Mutational analysis of a nanobody designed against a DnaK suppressor-like protein

The target is a partial-length DnaK suppressor-like protein from Desulfuromonas: MNKSQRQRIKRRIEAQLTCFERQARQGQLSRGDLLRSFRLRSALARVDSESFGRCLRCEQPLNFDLLQNHPERMICGECLNRS

The starting nanobody, numbered sequentially like the target, is: QVQLQESGGGLVQAGGSLRLSCAASGSIFRISVMGWYRQAPGKQRELLASIGTAGDTLYADSVKDRFTISRDNAKNTVYLQINSLKPEDTAVYYCNSLYEDPRGTIYDYWGQGTQVTVSS

Predicted starting complex, target first:
């Protein structure tokens, strides 16, 4: 994953978190969005690391299109199905 | 099954403090997002604070700087320290536990609540 791709993913995470944090400050964040906000914070903390975008189980690269829509994903579909 | 039991509520004078506790049963506490909510008579339940599995927190503006959420994974307990209490803080305070499993199923558990009453 190149630097431009990482920055696009990073900007998408930051935008979503800004929205969720505003709702949380107003006391109105849904419980589903609350869960997602914590997962996105974890993804943001990892986005600049060398390990970002790799499956935690098999270390194979995750698909970039998947990461654009689901940057919190840490396990590939194959490893998830084996669970 | 998860059961949540709040404690530490009561009657307190304005300006006072209380420490609310929420003891969780079951094995999923350490992987759950924990939260505190309150509901005053005639009002909707509102989020006050939430704490993630890594210890990161979120607060509503209405309580920021007066309330502090924390968790003790060894005791399966989440706390809410509530300081500088005002009569407007009078409500039932509820503990919430959220967990999403690997298949995407969300487990959303609530305690029965603890009454906090702040007198002027």
């Amino acid at each position: 994953m190149n630097k431009s791709q990482r920055q696009r993913i990073k900007r998408r995470i930051e935008a979503q978190l800004t929205c969720f944090e505003r709702q949380a400050r107003q006391g109105q964040l849904s419980r589903g969005d609350l869960l997602r906000s914590f997962r996105l914070r974890s993804a943001l903390a990892r986005v600049d690391s060398e390990s970002f975008g790799r499956c935690l189980r098999c270390e194979q690269p995750l698909n970039f299109d998947l990461l654009q829509n689901h940057p919190e994903r840490m396990i590939c579909g194959e490893c998830l199905n084996r669970s | 099954q998860v059961q949540l039991q709040e404690s530490g509520g009561g009657l307190v004078q304005a300006g006072g403090s209380l420490r609310l506790s929420c003891a969780a049963s079951g094995s999923i506490f350490r992987i759950s997002v924990m939260g505190w909510y309150r509901q005053a008579p005639g009002k909707q339940r509102e989020l006050l604070a939430s704490i993630g599995t890594a210890g990161d927190t979120l607060y509503a503006d209405s309580v920021k700087d007066r309330f502090t959420i924390s968790r003790d994974n060894a005791k399966n307990t989440v706390y809410l320290q509530i300081n500088s209490l005002k009569p407007e803080d009078t409500a039932v305070y509820y503990c919430n536990s959220l967990y999403e499993d690997p298949r995407g199923t969300i487990y959303d558990y609530w305690g029965q609540g603890t009454q906090v009453t702040v007198s002027s």

All structures and changes in binding described here are computational predictions, not measurements.

The first variant carries the nanobody mutations S50→K, L98→Y and D108→Y and is predicted to be strongly affinity-reducing. In the starting design, which serves as the template, S50 in CDR2 lies against target L34 and F38. In CDR3, L98 contacts target R31 and L35, and D108 forms a salt bridge with that same arginine. The variant has no reliable binding pose. Crowding by the larger side chains and loss of the charge pair are both plausible causes.

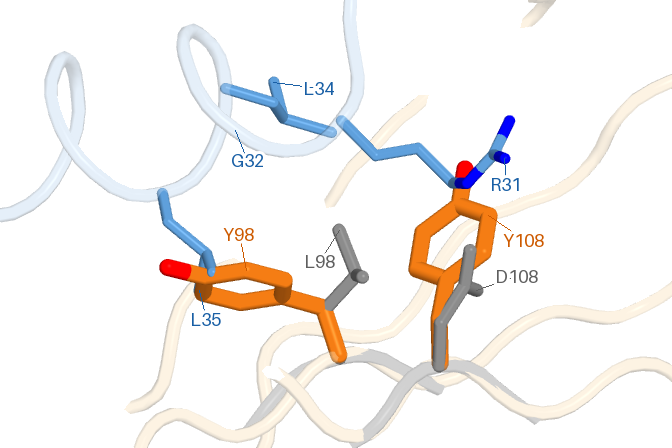
L98→Y and D108→Y laid onto the template pose near target R31, L34 and L35, with old side chains in gray, new ones in orange and target residues in blue. These views use one predicted model apiece and draw its polar contacts as dashes; the discussion ignores those that don't recur across predictions.

For V33→F with I51→Y, the predicted consequence for complex formation is a loss. V33 in CDR1 rests on a hydrophobic patch formed by target L34, L35 and F38, whereas I51 in CDR2 only grazes F38. The variant cannot be placed with confidence, perhaps because aromatic rings need more room than these positions offer.

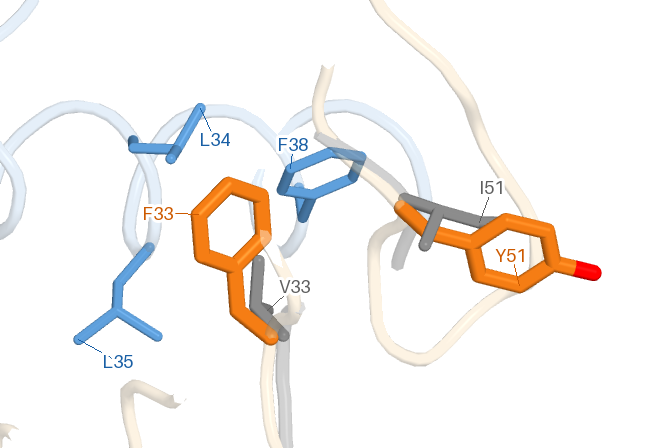
V33→F and I51→Y laid onto the template pose near target L34, L35 and F38.

Upon G52→S, L58→Y and E100→R, the complex is predicted to form far less readily. In the template, G52 skims target F38, L58 in CDR2 contacts target F38 and R41, and E100 in CDR3 forms a salt bridge and a backbone hydrogen bond with target R39. No dependable pose emerges. An arginine at position 100 would face a like charge, although the other mutations may also contribute.

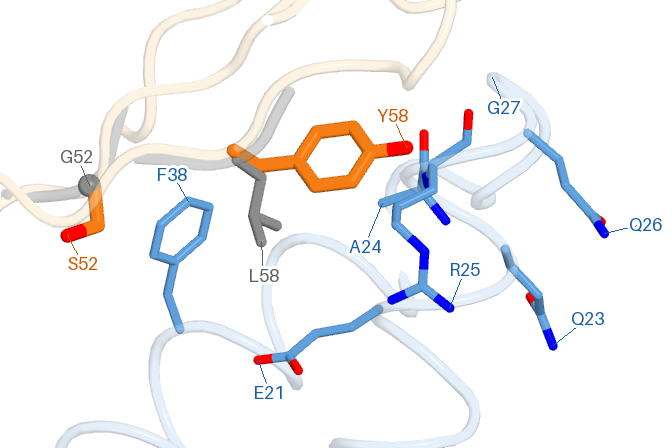
L58→Y and G52→S laid onto the template pose near target A24, R25, G27 and F38.

The S50→T, D108→N variant is classed by the prediction as strongly affinity-reducing. Both changes are modest, yet the pose becomes uncertain. Threonine adds a methyl group where S50 meets target L34 and F38, and asparagine keeps the shape of D108 without the charge that pairs with target R31. This suggests that at least one of these sites is exacting.

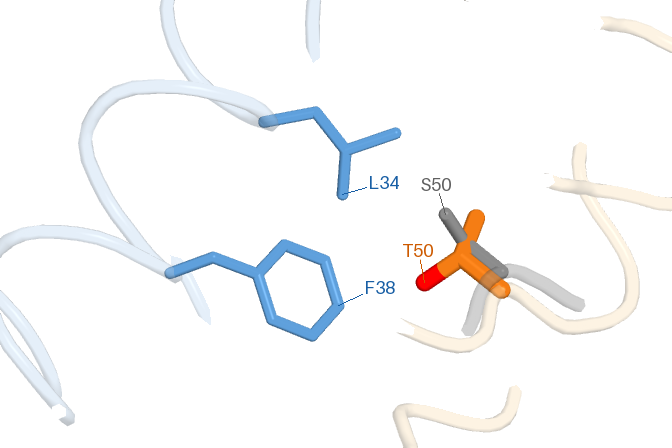
S50→T beside target L34 and F38.

L58→K, N96→D and D108→E together bring a large predicted loss in complex formation, again without a credible pose. Lysine would put a positive charge where L58 meets target F38 and R41. N96 in CDR3 lies at the edge of target R31, and both N96→D and D108→E offer that arginine an acid. Supplying negative charge there is evidently not enough in this combination.

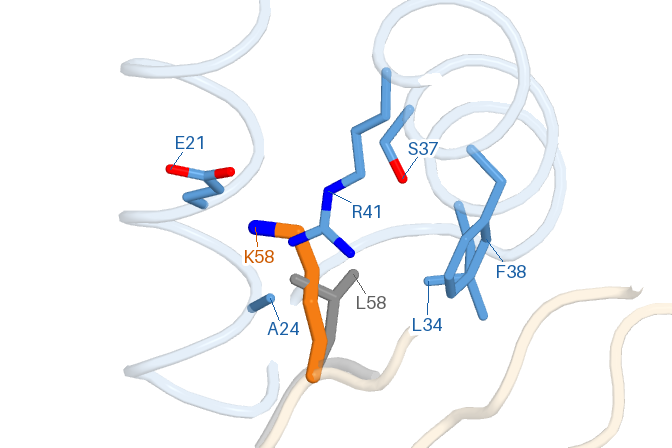
L58→K laid onto the template pose near target A24, L34, F38 and R41.

With D56→V and L98→W, the modelled complex forms much less readily. D56 in CDR2 contacts target F38 in the template, and L98 lies against target R31 and L35. The new contacts cannot be read because the pose is unreliable. The indole may be too bulky for the leucine site, and valine removes an acid from a loop that faces a basic helix.

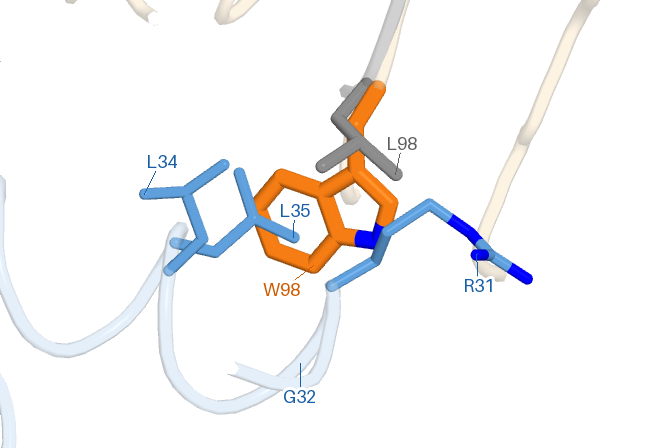
L98→W laid onto the template pose near target R31, G32, L34 and L35.

The G52→D, T105→R variant is predicted to be affinity-enhancing. Where glycine only brushed target F38, D52 now sits against it, and nanobody L58 gains a contact with target A24. Position 105 in CDR3 has no persistent contact as either threonine or arginine. Fuller coverage of F38 may account for the gain, but the two mutations are not tested apart. This variant becomes the template.

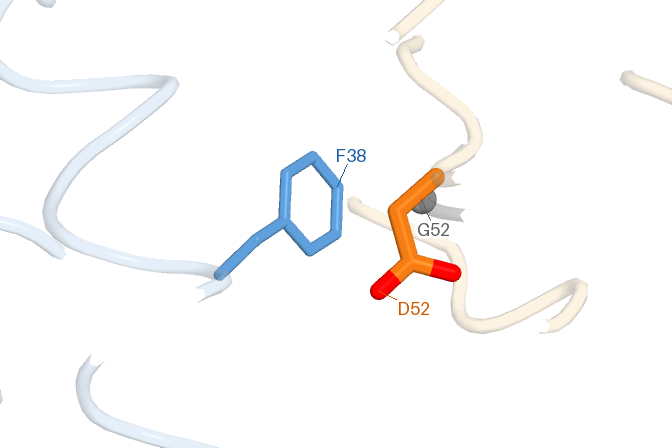
G52→D beside target F38.

The computed effect of D56→T, L58→T and N96→T on complex formation is a loss. In the current template, D56 contacts target F38 and forms a salt bridge with target R41; T56 merely rests against R41. T58 gives up the leucine's contacts with target A24 and F38, and the backbone hydrogen bond from nanobody T57 to target R41 disappears, as does a salt bridge from framework D61 to target R25. Nanobody T96, Y37 and S97 gain hydrogen bonds to target R31, but these apparently do not make up for the losses.

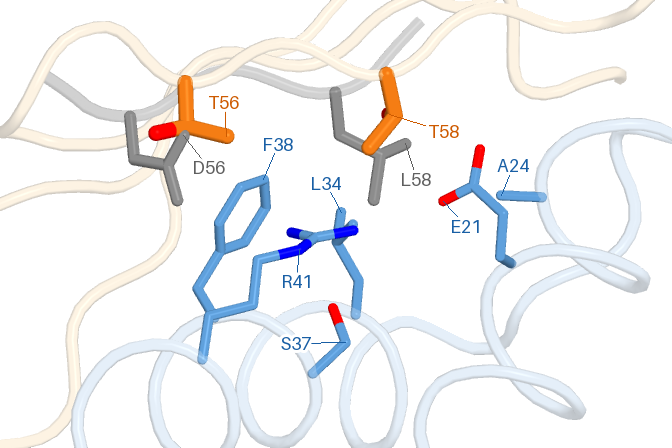
L58→T and D56→T near target A24, L34, F38 and R41.

Upon D52→N and T53→I, the complex is expected to form less readily. N52 contacts target F38 as the aspartate did, and position 53 in CDR2 has no lasting contact before or after. Nanobody V33 picks up target L34, but the salt bridge between nanobody D56 and target R41 is lost. The cost may therefore be indirect, arising from a small adjustment of the loop.

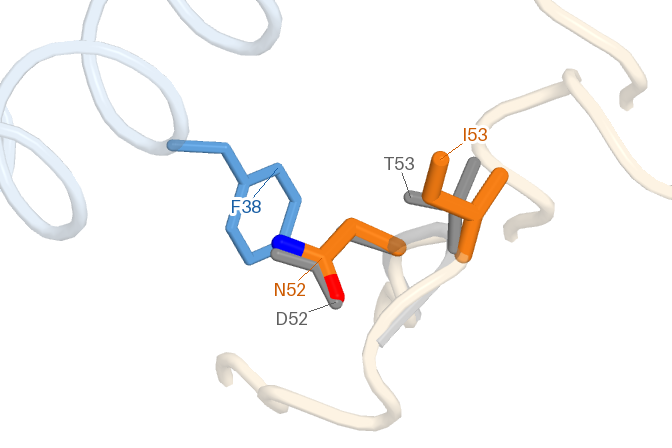
D52→N and T53→I near target F38.

The D52→V, T57→R variant is strongly affinity-reducing in the prediction. The nanobody adopts a different pose, in which V52 meets target R46 instead of F38. R57 makes no stable contact, whereas T57 had a backbone hydrogen bond to target R41. Removing an acid and adding a base near this arginine may disfavor the original arrangement.

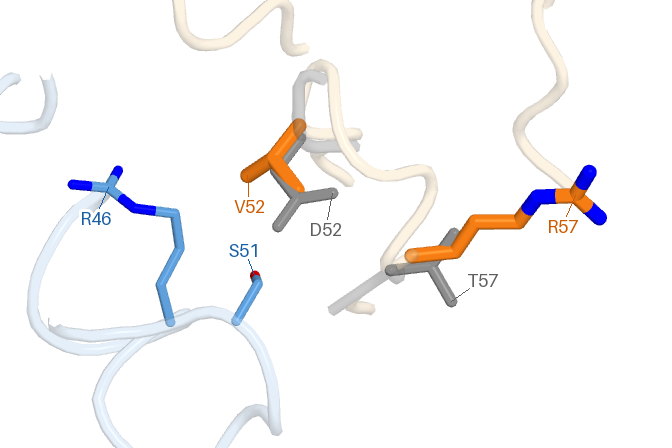
D52→V and T57→R, with the previous nanobody laid onto the new pose, near target R46 and S51.

For D52→N, L98→D and I106→L, the predicted consequence is a large loss, and no trustworthy pose is found. In the template, D52 contacts target F38, L98 contacts target R31 and L35, and I106 in CDR3 also contacts L35. Since N52 allowed a defined pose earlier, suspicion falls more on the CDR3 mutations, particularly the charge that D98 would place against a leucine.

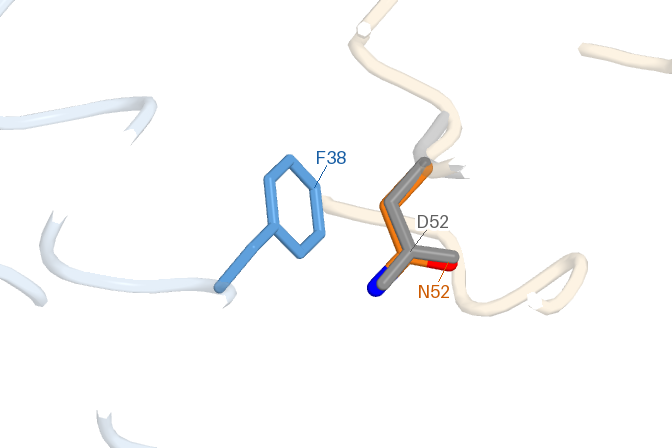
D52→N laid onto the template pose near target F38.

With S50→G, L98→I and I106→R, the complex is predicted to form more readily. G50 makes only light contact with target L34 and F38, while nanobody V33, L47 and L58 all gain contact with L34. Removing the serine side chain may let these hydrophobic neighbors close around it. I98 keeps the contacts with target R31 and L35, whereas R106 leaves L35 and only grazes target G32. The salt bridge from nanobody D61 to target R25 is lost, and nanobody E100 lies less closely against target R39. The three mutations share the credit and are carried forward in the new template.

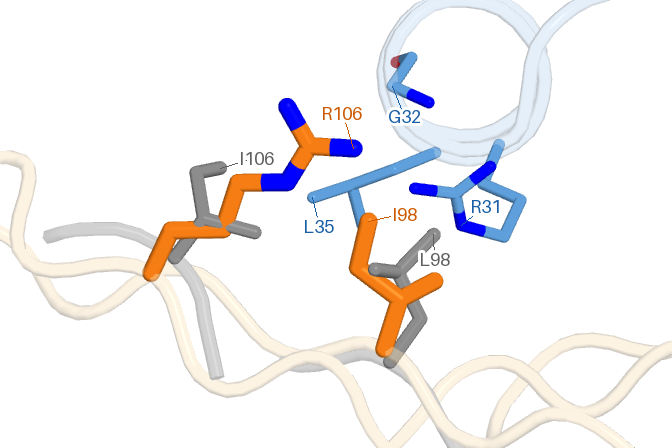
L98→I and I106→R near target R31, G32 and L35.

The N96→T, P102→N variant is classed as affinity-neutral in the model. T96 retains the asparagine's contact with target R31 and adds a hydrogen bond to it. N102 in CDR3 remains peripheral, brushing target I75 as well as L80. Nanobody Y37 and Y109 also gain hydrogen bonds in the region of target R31, but framework L47 loses target L34. Extra hydrogen bonds here again bring no net gain, and the template is kept.

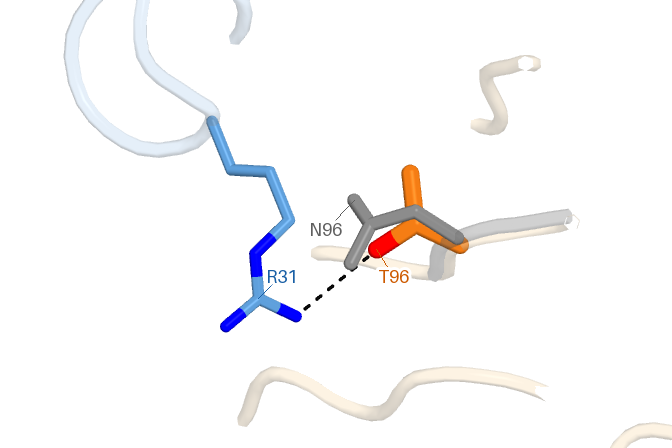
N96→T beside target R31.

L58→Y, N96→H and I98→F lead to a large computed loss in complex formation. In the template, L58 spans target A24, L34 and F38, N96 adjoins target R31, and I98 contacts target R31 and L35. Each mutation introduces a ring at an occupied site, and the variant has no well-defined pose. Steric crowding is a plausible explanation.

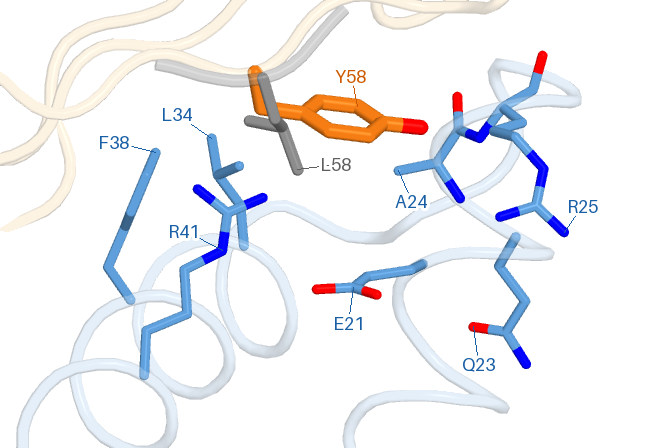
L58→Y laid onto the template pose near target A24, L34, F38 and R41.

Upon D52→G, D56→Q and R106→S, the complex is predicted to form about as readily, and the template stays. G52 retreats to a faint contact with target F38. Q56 still lies against F38 but lacks the salt bridge to target R41, and S106 loses the marginal contact with target G32. The contacts do not explain why these losses cost so little, but neither aspartate nor R106 appears indispensable in this background.

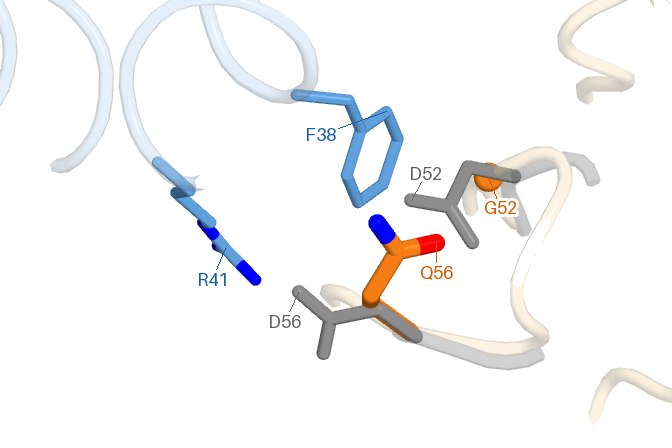
D56→Q and D52→G near target F38 and R41.

The G50→V, L58→I variant is predicted to be strongly affinity-reducing. V50 contacts target L34 and F38 more fully than glycine does, but I58 loses target A24 and L34, keeping F38 and reaching R41. Nanobody V33 also loses target L34, and nanobody N96 loses target R31, although the salt bridge from nanobody D61 to target R25 returns. Valine may hold its neighbors away from L34, or the branching of isoleucine may fit poorly at position 58.

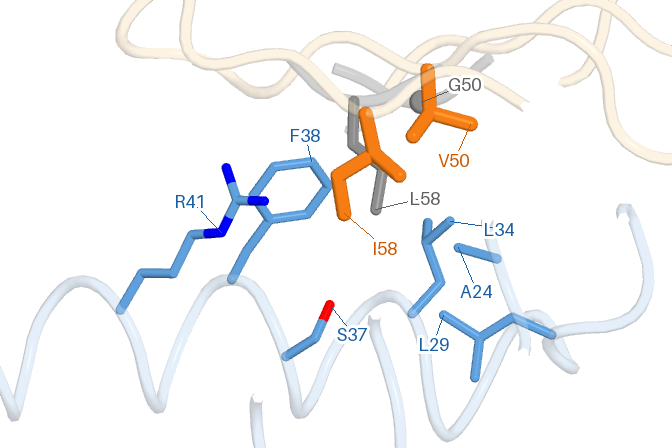
L58→I and G50→V near target A24, L34, F38 and R41.

For D56→L with I98→A, the expected consequence for complex formation is a large loss. L56 contacts target F38 and R41 but cannot form the salt bridge, and the backbone hydrogen bond from nanobody T57 to R41 disappears. A98 retains target L35 but no longer reaches R31. Nanobody E100 moves closer against target R39, without making up the deficit. Since glutamine was tolerated at position 56, lost polarity there or lost volume at position 98 seems a likelier cause than lost charge alone.

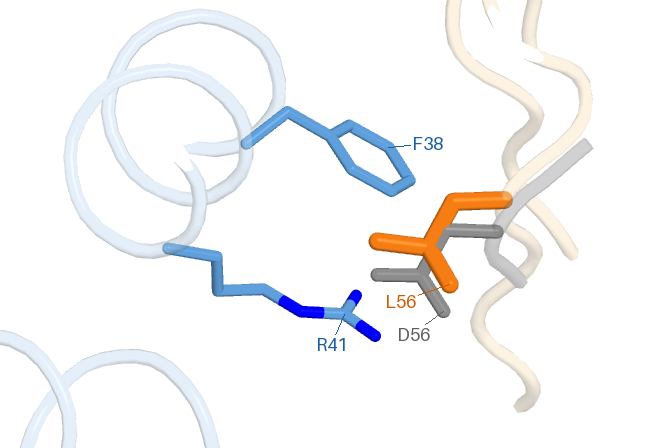
D56→L beside target F38 and R41.

The best design overall carries S50→G, G52→D, L98→I, T105→R and I106→R. It is predicted to bind far better than the starting nanobody, and its interface is modelled with confidence. Its sequence is: QVQLQESGGGLVQAGGSLRLSCAASGSIFRISVMGWYRQAPGKQRELLAGIDTAGDTLYADSVKDRFTISRDNAKNTVYLQINSLKPEDTAVYYCNSIYEDPRGRRYDYWGQGTQVTVSS

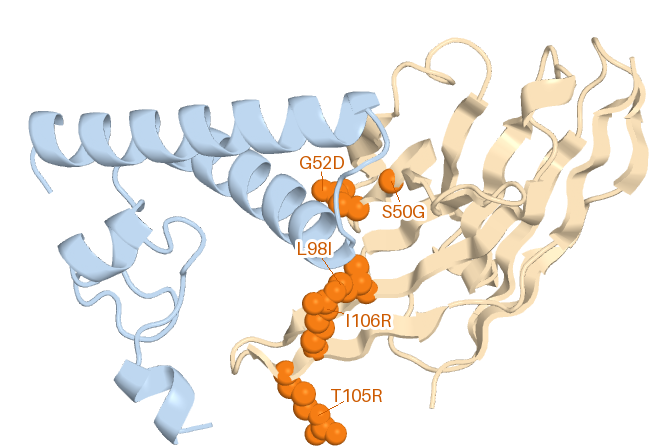
The final complex, with the target in pale blue, the nanobody in pale orange and the side chains that differ from the start as orange spheres.

The predictions favor a binder that covers target L34, L35 and F38 with medium-sized aliphatic side chains, here V33, L47, L58 and I98. Glycine at position 50 appears to leave them room. Every variant that replaces L58 fares worse, and position 98 does well only with leucine or isoleucine. Because mutations were always combined, these individual preferences remain inferences.

Around this hydrophobic center, the target's arginines suit acidic and polar partners. Nanobody D108 pairs with target R31, which is also flanked by nanobody Y37, N96, I98 and W110. Nanobody E100 pairs with target R39, and nanobody D56 with target R41, although glutamine can serve at position 56. Backbone hydrogen bonds join nanobody L47, T57 and D61 to target G27, R41 and R25, respectively, and nanobody R103 bonds to the backbone of target L80. Positions 52, 102 and 106 appear to allow some variation.

The predictions argue against aromatic residues at positions 33, 58 and 98, side chains larger than serine at 50, hydrophobic residues at 56, added positive charge facing the target's arginines, and replacement of D108. They do not favor extra hydrogen bonds to target R31 when these come at the expense of the hydrophobic center.